Designing a minibinder against a Rhodococcus HNH protein

The target is an HNH endonuclease signature motif containing protein from Rhodococcus, possibly a single domain of it.

Target sequence: MPPNPPAPTSIGTITDAILAAIDADPTLARAQHPDGHGGLTAPPDGALTYRPDATTTALVHARDGHCRFPGCTRPAAGCQLDHIVEYRAHDPIAGGWTIATNLHCLCQFHHQLKTLGLWTVTALPGHAMLWTSRTGTTALALPAGAHGSHTLHTPAPRITGRRGHTPPPRPATPQDPPPF

Starting binder sequence: MRRLEFSEFREQLEFILRALEELFRSGSLDPQTLSSILQIYDALYERLYGKPAEPGPLDEILEEAAEKNPENAEAIRRFIEARRRVLEERERR

Structure prediction before any mutation:
């Protein structure tokens, strides 16, 4: 708990508190579904095929809104769908399944950063994406573009695209009850 | 737990709850973001205490917010009921 004067309350202050708890106890950063099976006992139709079907794609796009790297504003329609737990072509049952809970949107640039191992990602409960850099910087991205970031130990590039602040949250349409 | 003093970890959870209250009452928090944060909060609570979160403390805050925000009151009360059902189901194992 910092001794500074009270900061204005924001989504960022909440995500900073979550990151501080994780920094104090890293076991709190366990993936919600480490096998990539979403808590299911059997794969649904299409889950063992690498490419998601149109319904799954639409669900992931609607949930994410944008690239799930913190601060990125690339719309979901311009993103790739990345398997959070890797798909295994030689044994799809044992790998991460192609289901909405195991997919997220990444633009080409941030997908490359993940592929190169410069950042890793873990899906926490509520589909909050915990990103960890090679130098130990952590940041948290919530669904629908809301997010926060937290620099724990070293300065790391926050966004290589020169934009360094949170995109404005998008208003949710109140057509359905809240997801969870 | 080896790295957290019990009071230190509890303080983080209480801060999250109070910050959610402020943001929700100000209209700064959409329901999807609220749901995500509360799922994290409930998970951290369970990891700290070894049992599911109790619905009551947040329910009181959300009921007060519903009274002061009539345009969202129905959505807030549906959320309270849905979360209560999930937590009670987890408590029963």
């Amino acid at each position: 708990m910092p001794p500074n004067p009270p900061a204005p309350t924001s989504i960022g202050t909440i995500t900073d508190a979550i990151l501080a708890a994780i920094d104090a106890d890293p076991t709190l950063a366990r993936a919600q579904h480490p096998d990539g099976h979403g808590g299911l006992t059997a794969p649904p139709d299409g889950a063992l095929t690498y490419r998601p079907d149109a319904t799954t794609t639409a669900l992931v796009h609607a949930r994410d809104g944008h690239c799930r790297f913190p601060g990125c504003t690339r719309p979901a329609a311009g993103c790739q769908l990345d398997h959070i737990v890797e798909y295994r072509a030689h044994d799809p049952i044992a790998g991460g399944w192609t289901i909405a809970t195991n997919l997220h949107c990444l633009c080409q640039f941030h997908h490359q950063l993940k592929t190169l191992g410069l950042w890793t990602v873990t899906a926490l409960p509520g589909h909050a994406m915990l990103w960890t850099s090679r130098t130990g910087t952590t940041a948290l991205a919530l669904p629908a573009g809301a997010h926060g970031s937290h620099t724990l130990h070293t300065p790391a590039p926050r966004i290589t695209g020169r934009r360094g602040h949170t995109p404005p949250p998008r208003p949710a349409t109140p057509q359905d009850p809240p997801p969870f | 737990m080896r790295r957290l003093e019990f009071s230190e970890f509890r303080e983080q959870l209480e801060f999250i709850l109070r910050a959610l209250e402020e943001l929700f009452r100000s209209g700064s928090l959409d329901p999807q973001t609220l749901s995500s944060i509360l799922q994290i909060y409930d998970a951290l609570y369970e990891r700290l205490y070894g049992k599911p979160a109790e619905p009551g403390p947040l329910d009181e805050i959300l009921e007060e917010a519903a009274e002061k925000n009539p345009e969202n009151a129905e959505a807030i009360r549906r959320f309270i009921e849905a979360r209560r059902r999930v937590l009670e189901e987890r408590e029963r194992r």

All structures and binding outcomes here are computed predictions, with no experiment behind them.

Trial 1 mutates the binder's second helix with Gln39Leu and Ile40Met, and ranks worse than the starting design, which remains the incumbent. Gln39 hydrogen-bonds to the backbone of target Gly126, something a leucine side chain cannot do, while Ile40 rests against target Ile18 and Ala128. The variant has no reliable pose, and either mutation could be responsible.

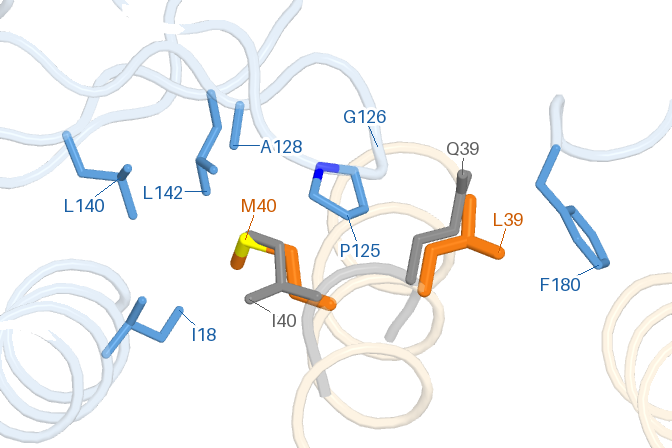
Gln39Leu and Ile40Met, with old side chains gray and new ones orange, near target Ile18, Pro125, Gly126 and Ala128 in blue. Only one of the repeated predictions is pictured each time, with dashes for its possible hydrogen bonds; the text goes by what most predictions agree on, which may be fewer bonds.

Trial 2 makes Phe9Trp in the first helix, and the modelled interface deteriorates sharply. Phe9 lies against target Ala21 and Leu28. Tryptophan's larger ring may not fit there, though the binder's placement becomes too uncertain to show a clash.

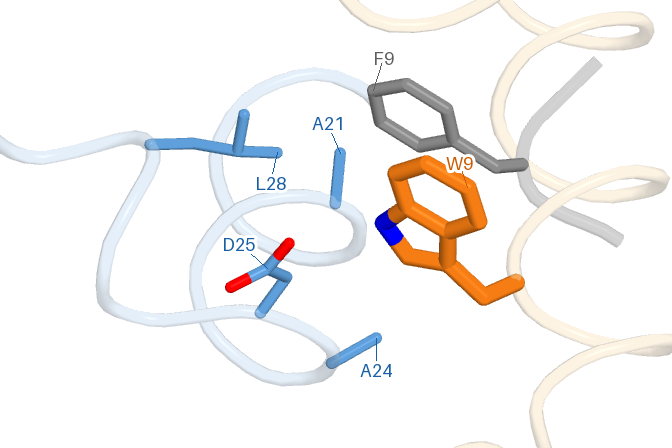
Phe9Trp beside target Ala21, Asp25 and Leu28.

Trial 3 pairs Gln12Glu with Leu44Ile and ranks far worse. Gln12 touches target Ala21, and Leu44 touches target Leu28. A charge beside a nonpolar surface, or branching closer to the helix backbone, could explain why no dependable complex emerges.

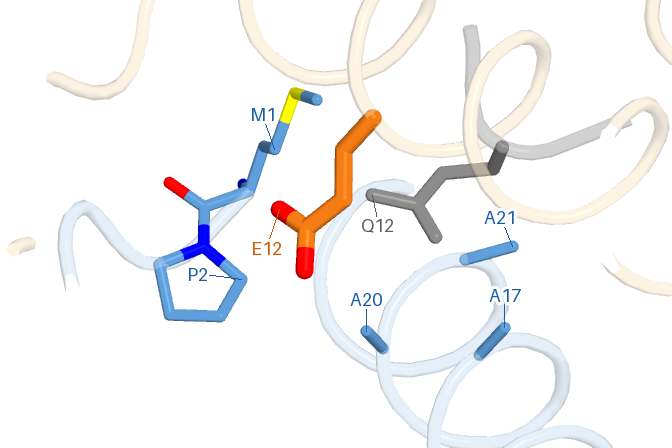
Gln12Glu near target Ala17, Ala20 and Ala21.

In trial 4, Glu22Leu and Arg47Leu are predicted to weaken binding greatly. Glu22 hydrogen-bonds to target Thr9, and Arg47 to the backbone of target Leu28. Leucine side chains can supply neither bond, which may outweigh any relief of repulsion between binder Arg47 and target Arg30.

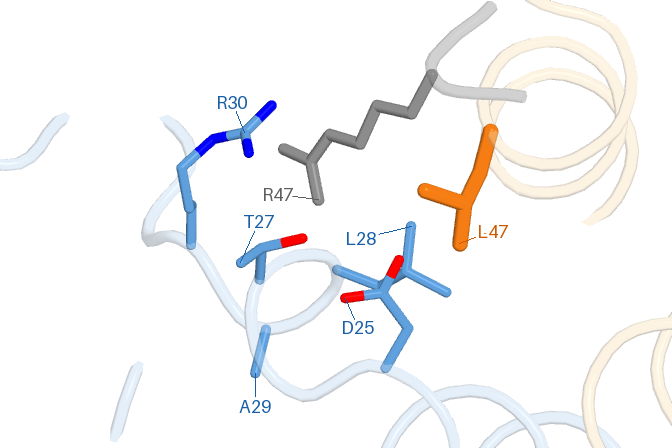
Arg47Leu near target Asp25, Leu28 and Arg30.

Trial 5 makes Phe9Leu, and the modelled interface improves, giving a new incumbent. Leucine keeps the contact with target Ala21 and gives up the one with target Leu28. Taken with the tryptophan result, this suggests that a smaller hydrophobic side chain sits more comfortably against this target helix.

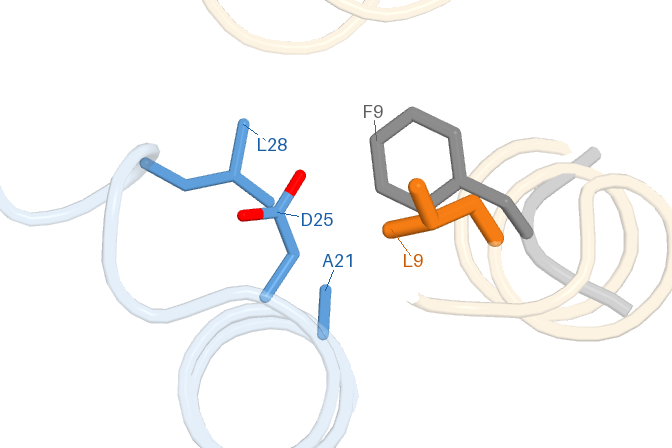
Phe9Leu beside target Ala21, Asp25 and Leu28.

Trial 6, Ile37Leu, is strongly disfavored by the calculation. From the second helix, Ile37 meets target Ile14 and Leu142; with leucine, the binder finds no convincing position. The two side chains are equal in size, so branching is the likely issue in this setting.

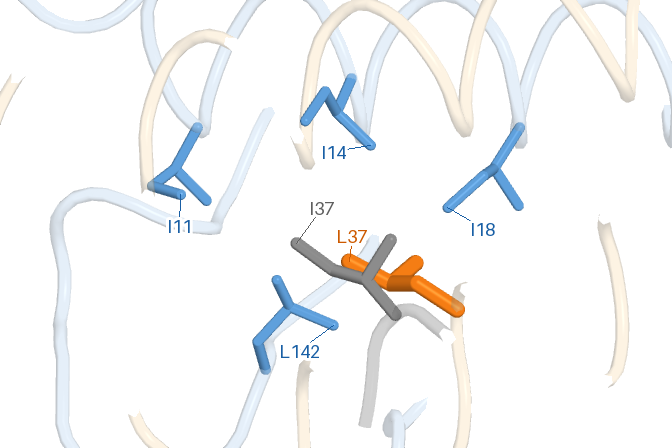
Ile37Leu among target Ile11, Ile14, Ile18 and Leu142.

Trial 7 combines Leu4Val, Glu22Phe and Ala43Gln, and predicted binding is much weaker. The original residues touch target Ala24, Thr9 and Pro125, respectively. Glu22's hydrogen-bonding group is again removed, but the shorter side chain at 4 or the longer one at 43 could matter as much.

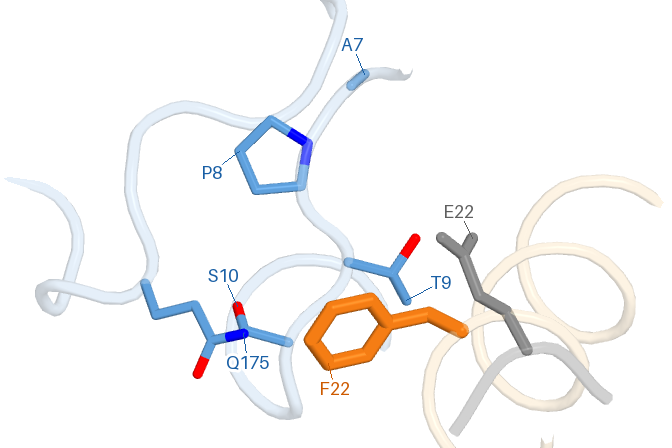
Glu22Phe near target Pro8, Thr9 and Ser10.

Trial 8 joins Phe15Tyr to Ile37Leu and ranks far worse. Phe15 covers target Thr13 and Ala17, and tyrosine adds a hydroxyl to that ring. Since Ile37Leu alone causes a large setback on this incumbent, the trial says little about tyrosine.

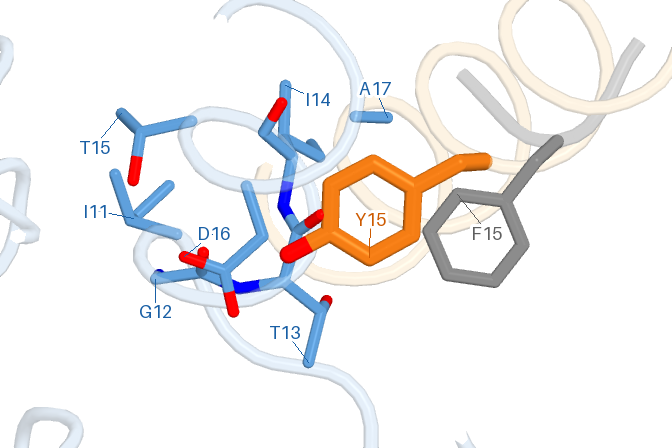
Phe15Tyr beside target Thr13, Ile14 and Ala17.

With Ala19Val in trial 9, the modelled interface deteriorates severely. Ala19 sits directly against target Ile14, and the valine variant cannot be placed with confidence. The helices probably approach too closely for two extra methyl groups, and valine is also a poorer helix former.

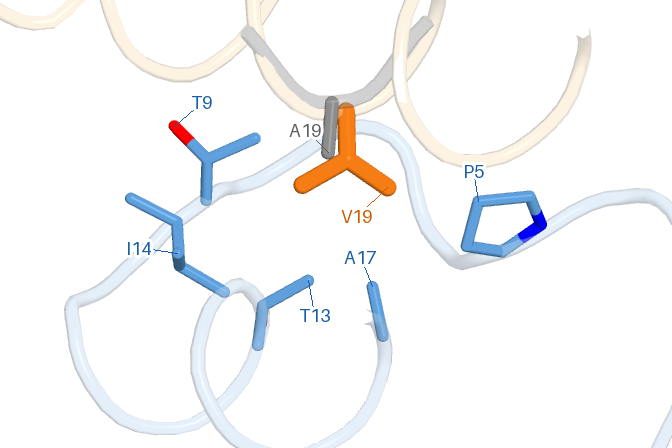
Ala19Val near target Thr9, Thr13 and Ile14.

Trial 10 introduces Arg2Lys, Glu14Arg and Phe15Glu, which together are predicted to strengthen binding and are all carried forward. Binder Lys2 and Arg14 make no lasting target contact, and Glu15 only grazes target Thr13 and Ala17, where phenylalanine packs in the previous design. The binder shifts, bringing its Glu8, Leu9 and Ala19 against target Ala24, Asp25 and Ser10, respectively. Meanwhile Leu4 leaves target Ala24, and target Thr9 loses its hydrogen bond with Glu22 and its packing with Leu23. The gain may come from this repositioning, but no single mutation can be credited.

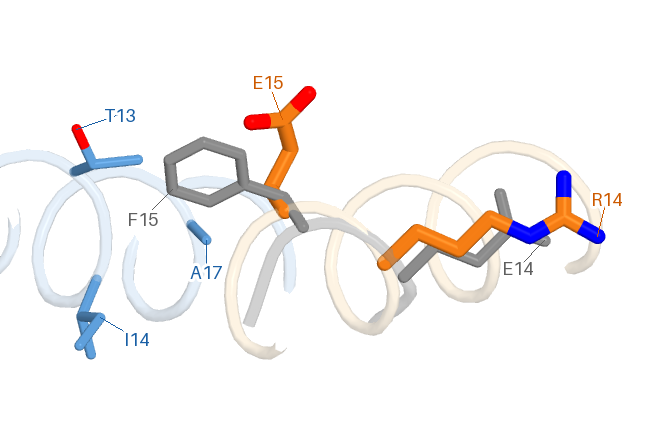
Glu14Arg and Phe15Glu with target Thr13, Ile14 and Ala17.

Trial 11 makes Ala43Phe and ranks far worse than the new incumbent. Ala43 only brushes target Pro125, yet an aromatic ring here leaves the complex unresolved. A light contact apparently does not guarantee room to grow.

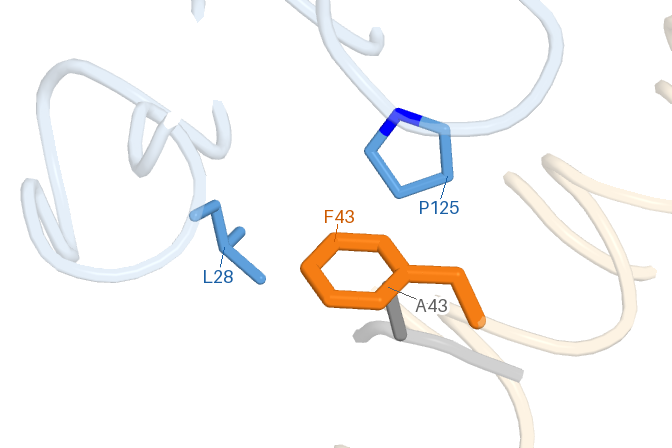
Ala43Phe near target Leu28 and Pro125.

In trial 12, Leu20Arg, Leu44His and Arg47Ser are heavily disfavored by the calculation. Leu20 contacts target Ile14, Leu44 contacts target Ala21 and Leu28, and Arg47 now hydrogen-bonds to target Thr27. Making two hydrophobic contacts polar while shortening a hydrogen-bond donor offers several plausible causes.

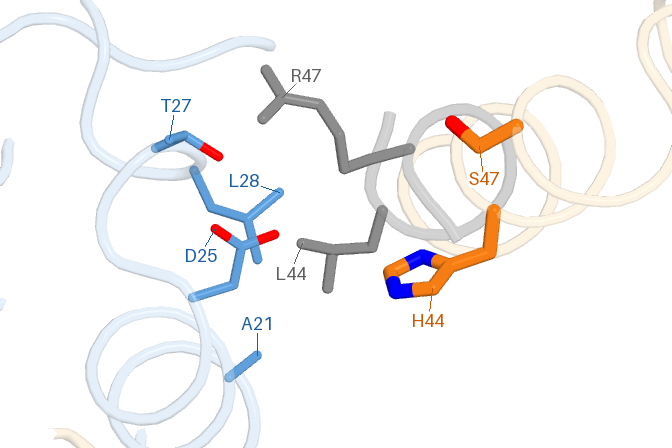
Leu44His and Arg47Ser near target Ala21, Thr27 and Leu28.

Trial 13 brings Ile16Asp and Gln39Ser, and predicted binding is far weaker. Ile16 nestles against target Ile14 and Ala17, where burying a carboxylate should be costly. Serine may also be too short to reach the backbone of target Gly126 as glutamine does.

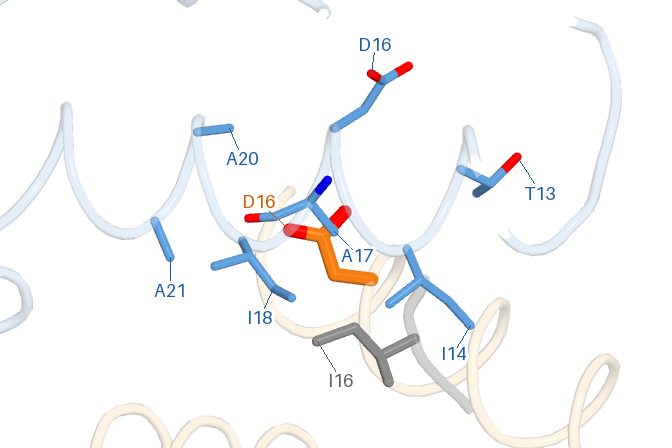
Ile16Asp beside target Ile14, Ala17 and Ile18.

Trial 14 makes Ile40Arg, and the modelled interface deteriorates markedly. Ile40 occupies a nonpolar patch formed by target Ile18 and Ala128. Arginine yields no trustworthy pose, probably because this patch accommodates neither its length nor its charge.

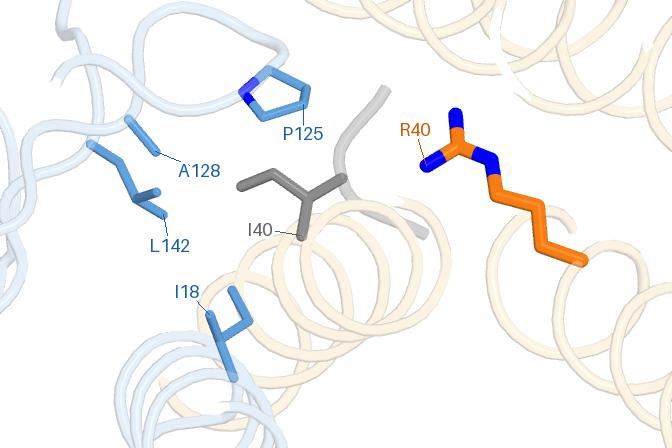
Ile40Arg among target Ile18, Pro125, Ala128 and Leu142.

Trial 15 combines Lys2Arg with Ile37Leu, ranks better and becomes the incumbent. The restored Arg2 has no stable target contact, while Leu37 keeps target Leu142 and releases target Ile14. The binder moves again: Leu23 takes up contact with target Ile14, Ile16 reaches target Ile18, and Glu22 regains its hydrogen bond to target Thr9. In exchange, Glu8 leaves target Ala24, and Gln12 leaves target Ala17 and Ala20.

Ile37Leu is strongly disfavored in trial 6, so its effect seems to depend on the surrounding sequence. The mutations at binder positions 14 and 15 may permit a pose that suits leucine, although this trial does not separate it from Lys2Arg.

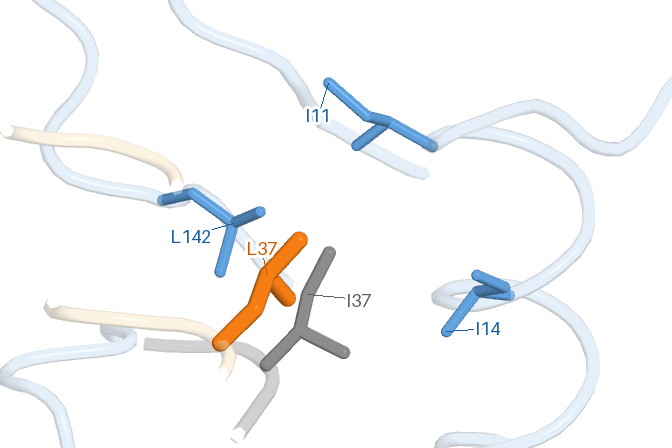
Ile37Leu near target Ile11, Ile14 and Leu142.

Trial 16, with Arg18Met and Ser36His, is predicted to weaken binding substantially. Binder Arg18 has no persistent partner on the target, whereas Ser36 hydrogen-bonds to the backbone of target Gly126 and tucks against target Pro143. A bulky ring in that spot is the likelier cause, though it is not tested alone.

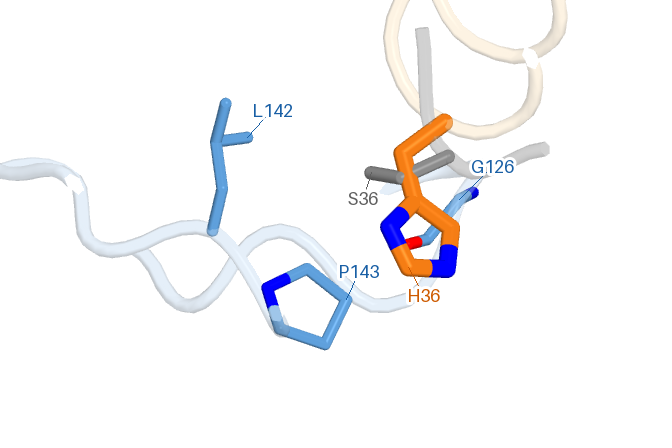
Ser36His beside target Gly126, Leu142 and Pro143.

Trial 17 makes Leu20Ile, Ile40Ala and Leu44Gln, and ranks much worse. Leu20 leans on target Ile14, while Ile40 and Leu44 now only skim the surface around target Ile18. Those light hydrophobic contacts may still count, or the altered branching at 20 may disturb the fit.

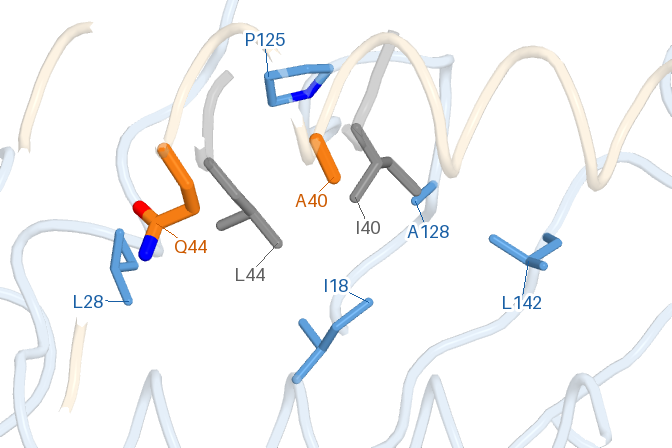
Ile40Ala and Leu44Gln near target Ile18, Leu28 and Ala128.

Trial 18 makes Ile16Tyr, which the calculation strongly disfavors. Tyrosine retains contact with target Ala17 and Ile18 and adds target Ile14, but the binder shifts. Arg3 gains a hydrogen bond to the backbone of target Asp23, and Leu9 trades target Asp25 for Ala20. Glu22 loses its bond to target Thr9, and Leu23 comes off target Ile14. The ring seems to win local contact at the expense of the overall fit.

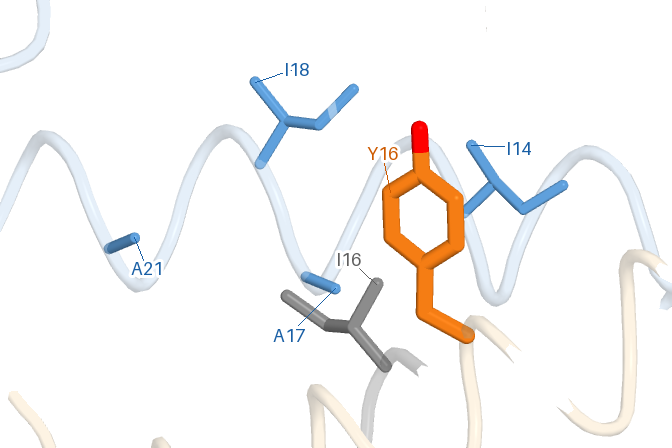
Ile16Tyr beside target Ile14, Ala17, Ile18 and Ala21.

The best design overall comes from trial 15. It carries Phe9Leu, Glu14Arg, Phe15Glu and Ile37Leu, ranks far better than the start, and has a confidently predicted interface.

Final binder sequence: MRRLEFSELREQLREILRALEELFRSGSLDPQTLSSLLQIYDALYERLYGKPAEPGPLDEILEEAAEKNPENAEAIRRFIEARRRVLEERERR

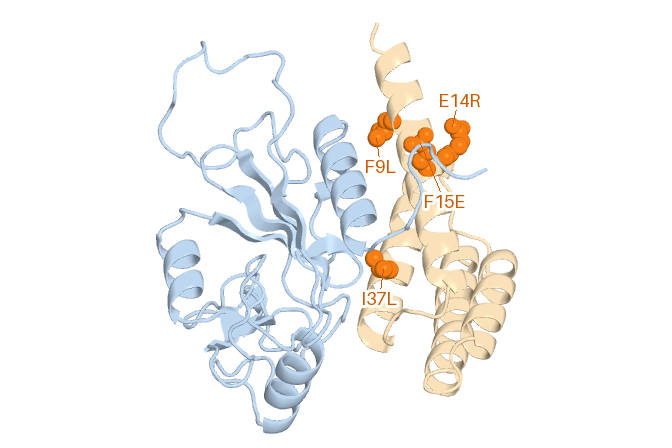
The final complex, with the target pale blue, the binder pale orange and side chains that differ from the start as orange spheres.

Against this target, the predictions favor two binder helices presenting small to medium aliphatic side chains. Binder Ala19, Leu20 and Leu23 gather around target Ile14, Ile16 meets target Ala17 and Ile18, and Leu9 meets target Ala21 and Asp25. Binder Leu29, Leu37 and Ala43 extend this surface to target Ile11, Leu142 and Pro125, respectively, though leucine at 37 is favored only alongside Arg14 and Glu15 in the binder.

Around that core, the favored design keeps polar partners: Glu22 for target Thr9, a small Ser36 for the backbone of target Gly126, and Arg47, which ends in a salt bridge with target Asp25. Gln32 and Gln39 rest on target Arg63 and Gly126, respectively. The case for these polar residues is less direct, since none is mutated alone.

The predictions argue against enlarging binder Ala19 or Ala43, placing large rings at 9 or 16, and putting arginine at 40. Combined mutations also suggest keeping charge away from 16 and 20. On this surface, matching shape appears to matter more than adding bulk.